The target is an mRNA interferase from Spirochaetales, or possibly one domain of it. The site is a patch of strands and neighboring loops, and the binder is a nanobody. Every structure and binding outcome here is computed, and none comes from an assay.

Target sequence: MMNGEIWWIDFQEPRGSAPAFVRPGIIVQNDELNNSEINTTIVIPITTNCRLADYKGNVFLDKSETKLLKDSVALCTQITTVDKQALLERNSRMSKNSLNEVYQEVFWSLGN

Starting nanobody: EVQLVESGGGLVQAGGSLRLSCVASGITVISRAMAWYRQPPGNERDWVATILGEWISYADSVKGRFTVSRDNAKNTLYLQMNSLEPEDTATYYCWDPELEIWGQGTLVTVSS

The two are predicted to dock like this:
Amino acid sequence: MMNGEIWWIDFQEPRGSAPAFVRPGIIVQNDELNNSEINTTIVIPITTNCRLADYKGNVFLDKSETKLLKDSVALCTQITTVDKQALLERNSRMSKNSLNEVYQEVFWSLGN
Amino acid sequence: EVQLVESGGGLVQAGGSLRLSCVASGITVISRAMAWYRQPPGNERDWVATILGEWISYADSVKGRFTVSRDNAKNTLYLQMNSLEPEDTATYYCWDPELEIWGQGTLVTVSS
Repeated sequence: MMNGEIWWIDFQEPRGSAPAFVRPGIIVQNDELNNSEINTTIVIPITTNCRLADYKGNVFLDKSETKLLKDSVALCTQITTVDKQALLERNSRMSKNSLNEVYQEVFWSLGN
Repeated sequence: EVQLVESGGGLVQAGGSLRLSCVASGITVISRAMAWYRQPPGNERDWVATILGEWISYADSVKGRFTVSRDNAKNTLYLQMNSLEPEDTATYYCWDPELEIWGQGTLVTVSS
């Protein structure tokens, strides 16, 4: 897996509404770490609750960009560390523009 | 409008078998990721199984007895339930993690 890819991820725990252990997420960890022996990677979860796009810390994702069935939202305030084994299947790769927008919101969420 | 419709539930004796179906409508193919959940009477919904492409995972309580499959031509997800026990009594739901929708559920009652 590589930075900027969207993967289907086994989160092991429900997040948000009804239990959804398997959900899409964006790989945001540096590729030097992704290619290392470290067992974890850092991801941003994705939801189809597009009402959340209006809140600071969230990024709207057009379905044509993500190759998912619906428009969605990256939850950049919910940065999450997962086991690399939890990465089940690659879905797609973010465009540079959308990925940069995600990084801006992640940096903001971290106090920058 | 996308809907998930479960069917195939009913009353069955312990040790028996049932095959549940979940038909998606409003889309031309079932999602790559689908899940089965169940809600025993008076309890919360429990995860049963997830299918993502060719990857399949089961809850420990059903492993070896339940099998998930799909037929993309019929836009249908299946749950084959063998060696049923009274503890399998529940309303069974299919869940689409990409669309974040539930079906209406189908009741399975296992009598001793």

Numbering runs sequentially along each chain, not by an antibody scheme. At the start, all three CDRs gather around target Trp8, with CDR2 also against target Leu88 and CDR3 along the target's Leu68–Lys70 loop. Each variant is made from the parent, the best binder so far.

The first variant is S31H/E98Y/L99K. Binder Ser31 grazes target Leu69, while in CDR3 Glu98 lies against target Trp8, Leu68 and Leu69, hydrogen-bonding to the Leu69 backbone, and Leu99 rests on target Lys70. With these substitutions, the binder likely ranks below the parent. No reliable pose emerges to show which is responsible.

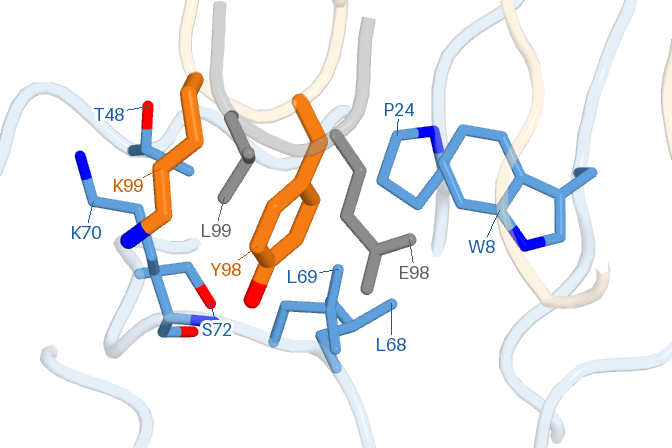
E98Y/L99K laid onto the parent's pose near target Trp8, Leu69 and Lys70, with old side chains gray, new ones orange and target residues blue. Only one of the repeated predictions is pictured each time, with dashes for its possible hydrogen bonds; the discussion ignores those that don't recur across predictions.

L52V shortens a CDR2 leucine that touches target Trp8, Leu88 and Glu89. Set against the parent, this variant is predicted to be superior, and it is carried forward. Val52 keeps the hydrophobic partners and lets go of Glu89, so a compact side chain probably fits this spot more comfortably.

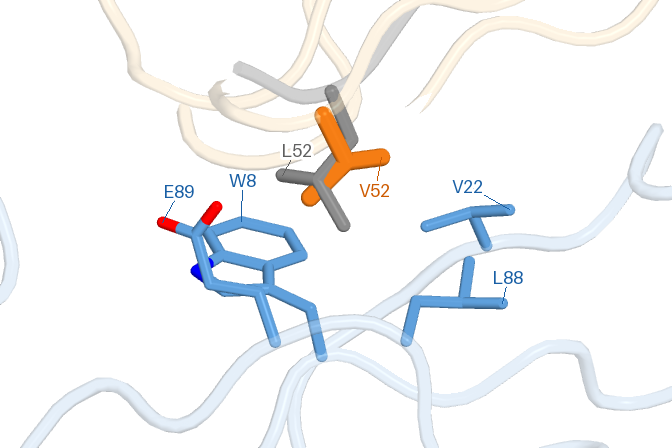
L52V beside target Trp8, Val22, Leu88 and Glu89.

G53N/E100L replaces binder Gly53, which skims target Glu89, and Glu100, which hydrogen-bonds to target Thr47 and Thr48. The computed outcome is a loss of binding. The pose is uncertain, though leucine cannot make side-chain hydrogen bonds, which may contribute.

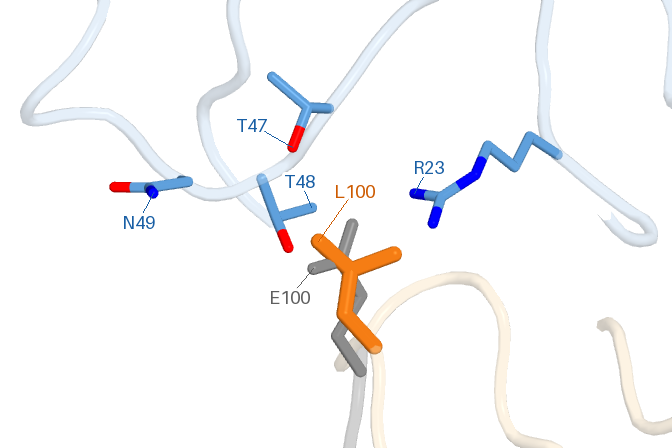
E100L near target Arg23, Thr47 and Thr48.

In S31I/R32K/P97S, the outgoing residues are Ser31 at the edge of target Leu69, Arg32 in a salt bridge with target Glu89, and Pro97 on target Trp8. The variant is predicted to bind better than the parent and replaces it. Ile31 and Ser97 keep similar contacts, while Lys32 only brushes target Trp8 and Glu89–Asn91. Binder Trp95 gains target Pro19, and binder Glu100 loses its bond to target Thr47. These contacts don't readily explain the gain, but the original salt bridge seems dispensable.

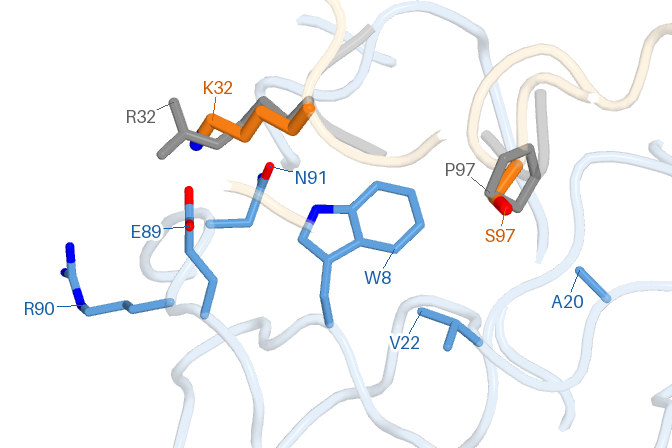
R32K/P97S with target Trp8, Val22 and Glu89–Asn91.

W55M exchanges the CDR2 tryptophan that leans on target Leu88. If it is made, binding is likely to be poorer. Met55 still reaches Leu88, but binder Trp95 leaves target Pro19. A broad, rigid ring presumably supports this hydrophobic contact better than a flexible chain does.

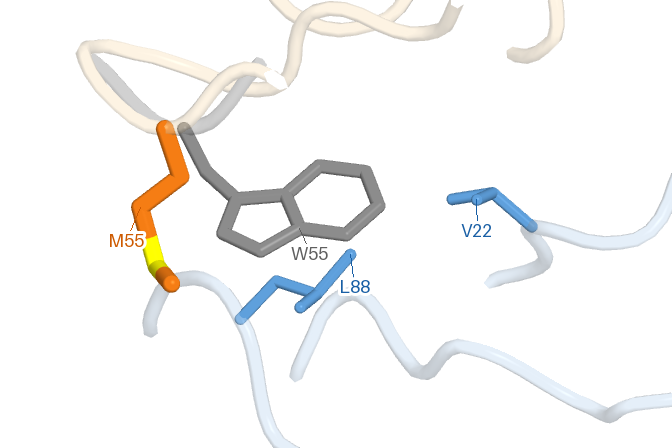
W55M next to target Val22 and Leu88.

I31K/S57K puts lysines in place of Ile31, in light contact with target Leu69, and Ser57, which has no consistent partner. With both, the binder likely ranks alongside the parent, which stays. Lys31 settles against target Glu89 without a salt bridge, and Lys57 just reaches target Asp10, so neither charge appears to be well paired.

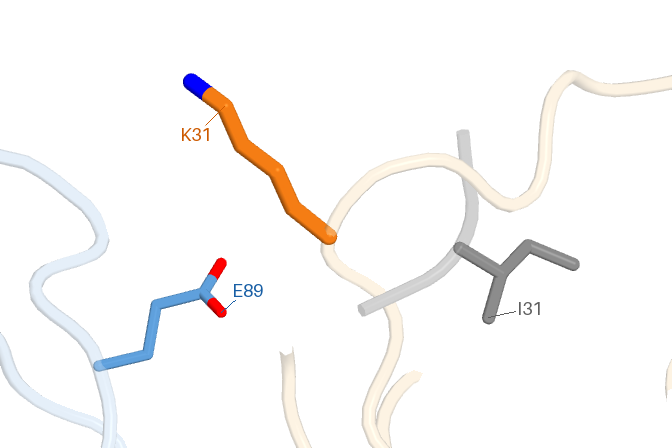
I31K by target Glu89, with the parent laid onto the new pose.

K32Y/E98Y removes binder Lys32 from the fringe of target Trp8 and Glu89–Asn91, and binder Glu98 from its seat on target Trp8, Leu68 and Leu69. Compared with the parent, its modelled binding is inferior. Tyr32 meets Leu69, while Tyr98 keeps the glutamate's contacts and adds target Lys70 and Thr48. The pose shifts, bringing binder Tyr37 and Thr50 onto target Ala20–Val22, but pulling binder Val52 off target Leu88 and binder Val29 and Leu99 off target Leu69. Accommodating the rings may cost more than their new contacts return.

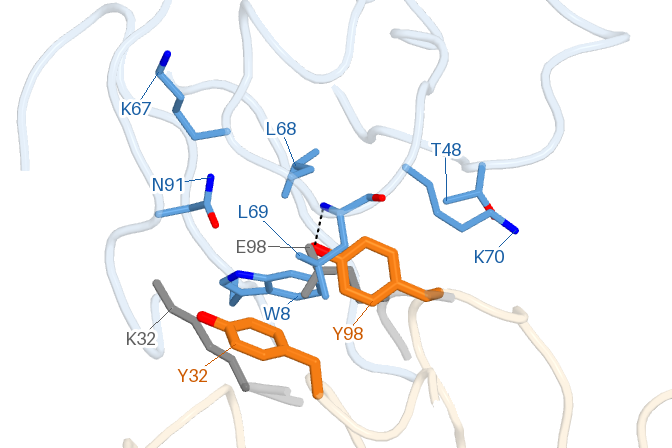
K32Y/E98Y among target Trp8, Thr48, Leu68, Leu69 and Lys70.

Next is V52I/L99I. Binder Val52 sits on target Trp8 and Leu88; binder Leu99 covers target Leu69 and Lys70, its backbone hydrogen-bonded to the latter. Versus the parent, the variant is predicted to bind far worse. It has no dependable pose, but since both substitutions stay hydrophobic, shape probably matters at one or both positions.

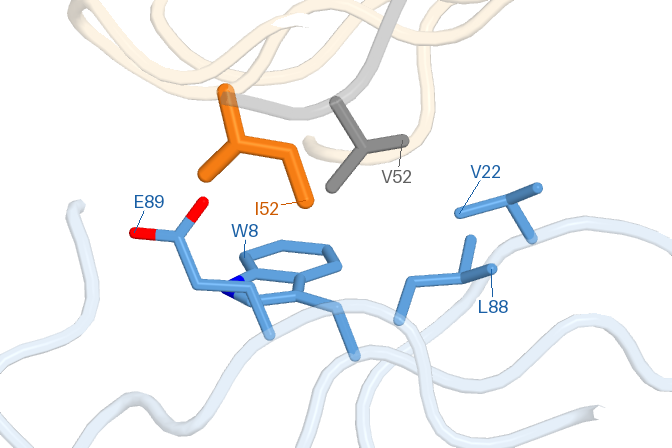
V52I facing target Trp8, Val22 and Leu88.

A33P/S97I changes a CDR1 alanine and a CDR3 serine that both contact target Trp8. With this pair, binding is likely to be better, and the variant becomes the parent. Pro33 stays on Trp8, and Ile97 finds target Val22. In the shifted pose, binder Val52 also reaches Val22, framework Trp47 takes over target Pro19 from binder Trp95 and Trp102, and binder Glu98 leaves target Leu68. A stiffer CDR1 and added hydrophobic packing could each help.

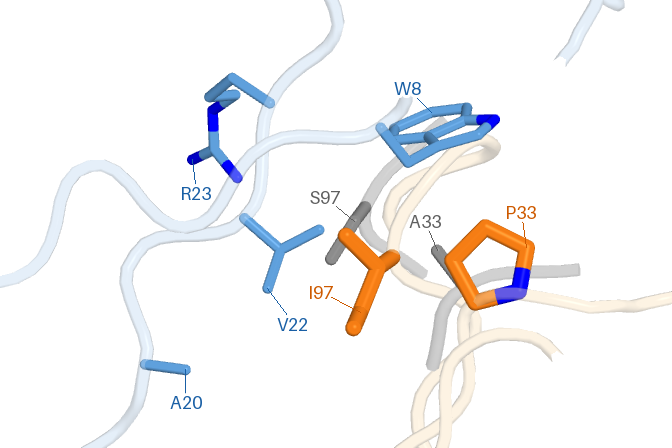
A33P/S97I with target Trp8, Ala20, Val22 and Arg23.

I97T/L99Q alters Ile97, on target Val22, and Leu99, which lies on target Leu69 and bonds through its backbone to target Lys70. With these substitutions, the binder likely ranks far below the parent. It cannot be placed with confidence; polar groups may be poor replacements for the hydrocarbon at these CDR3 contacts.

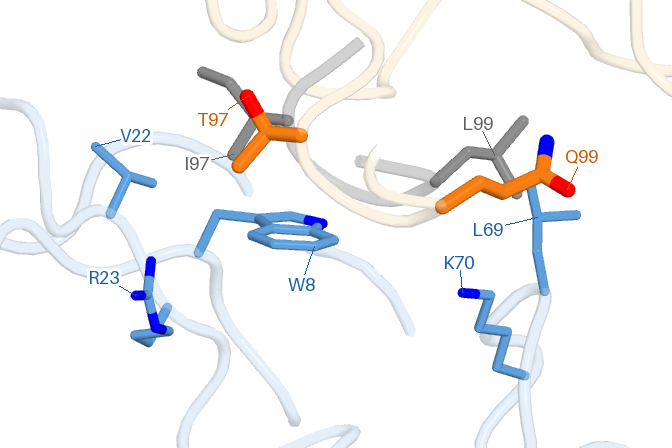
I97T/L99Q near target Trp8, Val22, Leu69 and Lys70.

G53D/E98N/L99I involves Gly53, just touching target Glu89, along with Glu98 and Leu99, which between them hold target Trp8, Leu69 and Lys70. Set against the parent, its predicted binding is far inferior. No trustworthy pose explains why, although L99I has now appeared in two large losses, and an aspartate near Glu89 could be repelled.

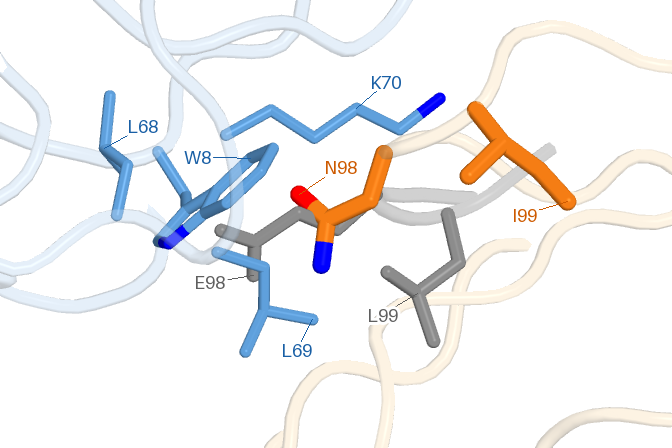
E98N/L99I beside target Trp8 and Leu68–Lys70.

I31K/S57K is now tried on the current parent, where neither Ile31 nor Ser57 makes a lasting target contact. The predicted outcome is a gain in binding, and both lysines are kept. Lys31 packs against target Glu89 and takes over a salt bridge that binder Lys32 makes in this parent. Lys57 hydrogen-bonds to the backbone of target Arg15 and Ala18, whose carbonyls suit its amino group. The same pair made no difference earlier, so the pose change accompanying A33P/S97I probably brings these partners into range.

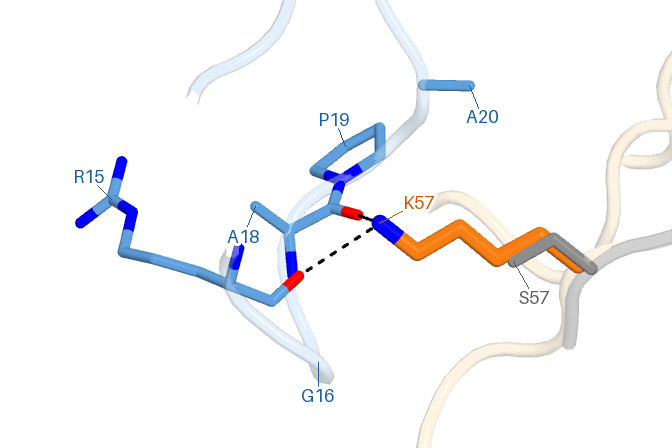
S57K at the target loop from Arg15 to Ala20.

G53S adds a small polar side chain where the binder's glycine grazes target Glu89. The variant is expected to bind about as well as the parent and is not kept. Ser53 touches and hydrogen-bonds to Glu89, and binder Glu100 gains a bond to target Thr48. Such bonds may do little more than replace those to water.

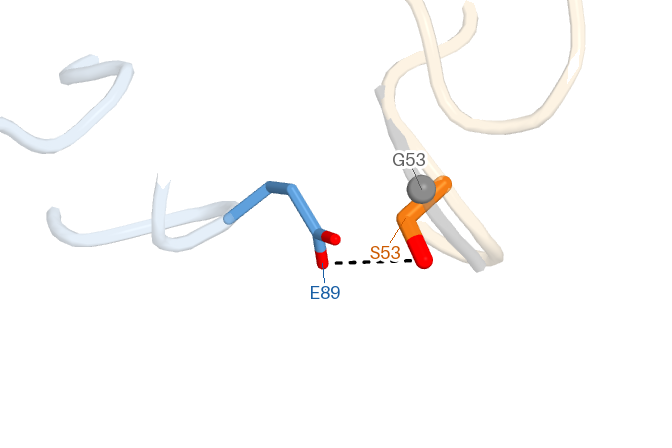
G53S next to target Glu89.

T50V/Y58H changes two CDR2 residues with only glancing contacts, Thr50 to target Val22 and Tyr58 to target Gly16. If both are made, binding is likely to be comparable, so the parent stands. His58 has no stable partner. As the pose shifts, binder Val50 and Tyr37 replace framework Trp47 on target Pro19, and binder Trp55 loses target Ala20, which looks like a roughly even trade.

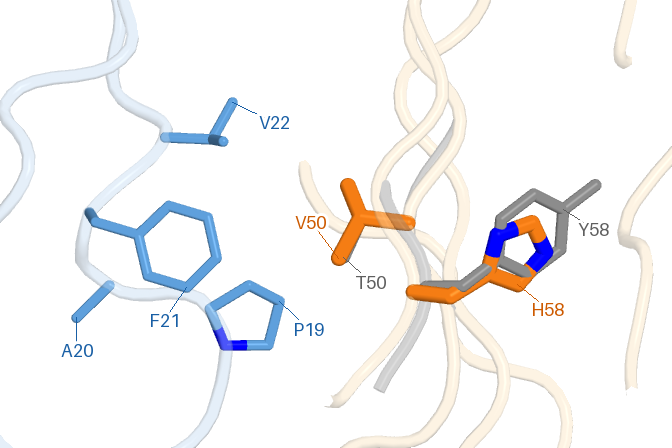
T50V/Y58H by target Pro19, Ala20, Phe21 and Val22.

K31G/K57S replaces the lysines that engage target Glu89 and the backbone of target Arg15 and Ala18. Without them, the binder likely ranks below the parent. Gly31 scarcely reaches Glu89 and Ser57 holds nothing steadily. This supports a contribution from the lysines, though it doesn't separate their shares.

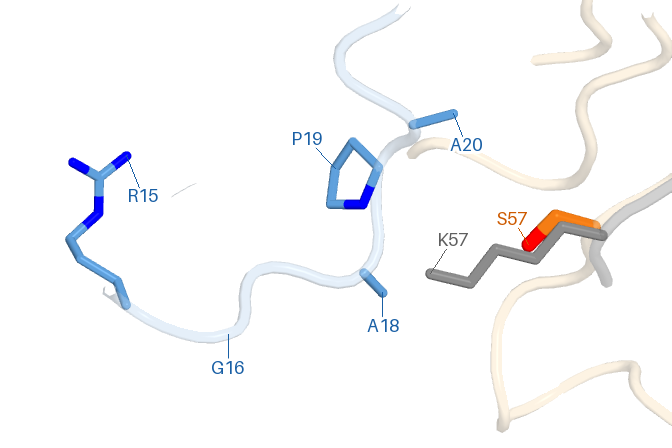
K57S near target Arg15, Gly16 and Ala18.

E98M/L99Q returns to CDR3, where Glu98 contacts target Trp8 and Leu69 and bonds to the Leu69 backbone, and Leu99 spans target Leu69 and Lys70. Against the parent, its computed binding is far inferior. Met98 lies on target Trp8, Thr48 and Leu68 but lacks the hydrogen bond. Gln99 keeps Leu69 and its backbone bond to Lys70, yet no longer packs against that lysine. Either loss could matter.

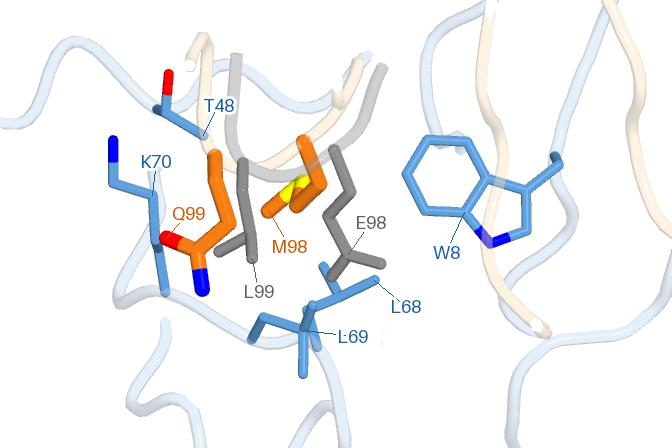
E98M/L99Q with target Trp8, Thr48 and Leu68–Lys70.

T50L/E98D/L99T shortens the same CDR3 pair on target Trp8, Leu69 and Lys70, and enlarges Thr50 at the edge of target Val22. The predicted outcome is a large loss of binding. Leu50 packs against target Pro19 and Val22, Asp98 keeps the glutamate's contacts, and Thr99 loses Lys70. The pose moves, and despite some new contacts elsewhere, binder Lys31 loses its salt bridge while binder Val52 and Trp55 leave target Val22 and Ala20. The rearrangement and the weaker hold on Lys70 are both plausible causes.

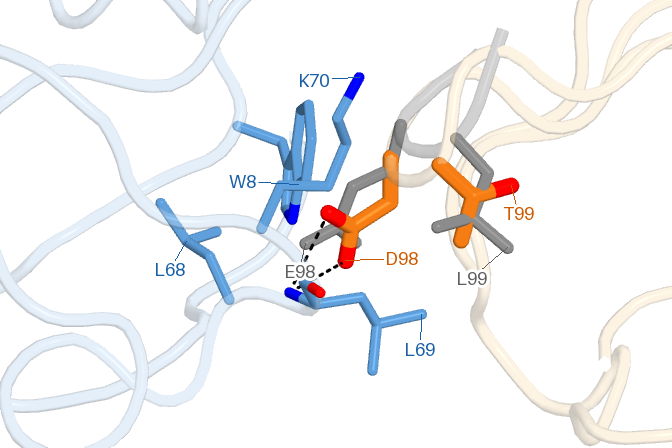
E98D/L99T against target Trp8 and Leu68–Lys70.

The best design overall is the one made by the second I31K/S57K, and it differs from the start by S31K/R32K/A33P/L52V/S57K/P97I. It is predicted to bind far better than the starting nanobody, with moderate confidence in the modelled interface.

Final nanobody: EVQLVESGGGLVQAGGSLRLSCVASGITVIKKPMAWYRQPPGNERDWVATIVGEWIKYADSVKGRFTVSRDNAKNTLYLQMNSLEPEDTATYYCWDIELEIWGQGTLVTVSS

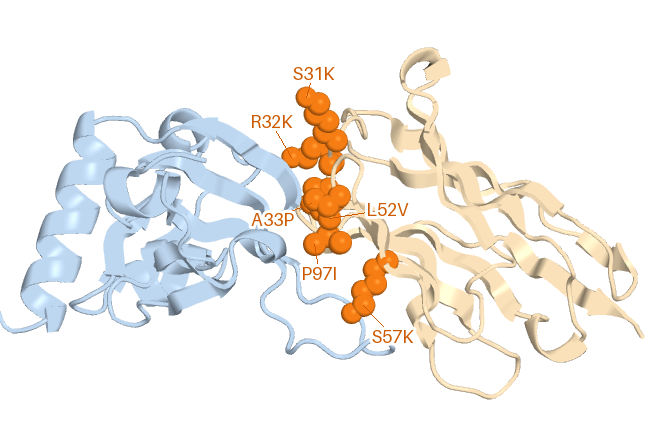
The final complex, with the target pale blue, the binder pale orange and side chains that differ from the start as orange spheres.

For this target, the predictions favor a closely fitted hydrophobic center over its Trp8, Val22 and Leu88. On the binder, that means a compact valine at 52, tryptophan rather than methionine at 55, and Pro33 with Ile97, which are supported as a pair, while framework Trp47 covers target Ala18 and Pro19. At the rim, they favor lysines at binder positions 31 and 57, provided the pose lets them pair with target Glu89 and the backbone of target Arg15 and Ala18.

They also favor keeping binder Glu98, which bridges target Trp8 and the Leu69 backbone, and binder Leu99, which lies along target Leu69 and Lys70. Every variant altering either is predicted to bind worse, and every large loss includes a change at 99, although neither position is ever changed alone. The things to avoid are reshaping that CDR3 pair and adding bulk that wins new contacts at the expense of the central ones.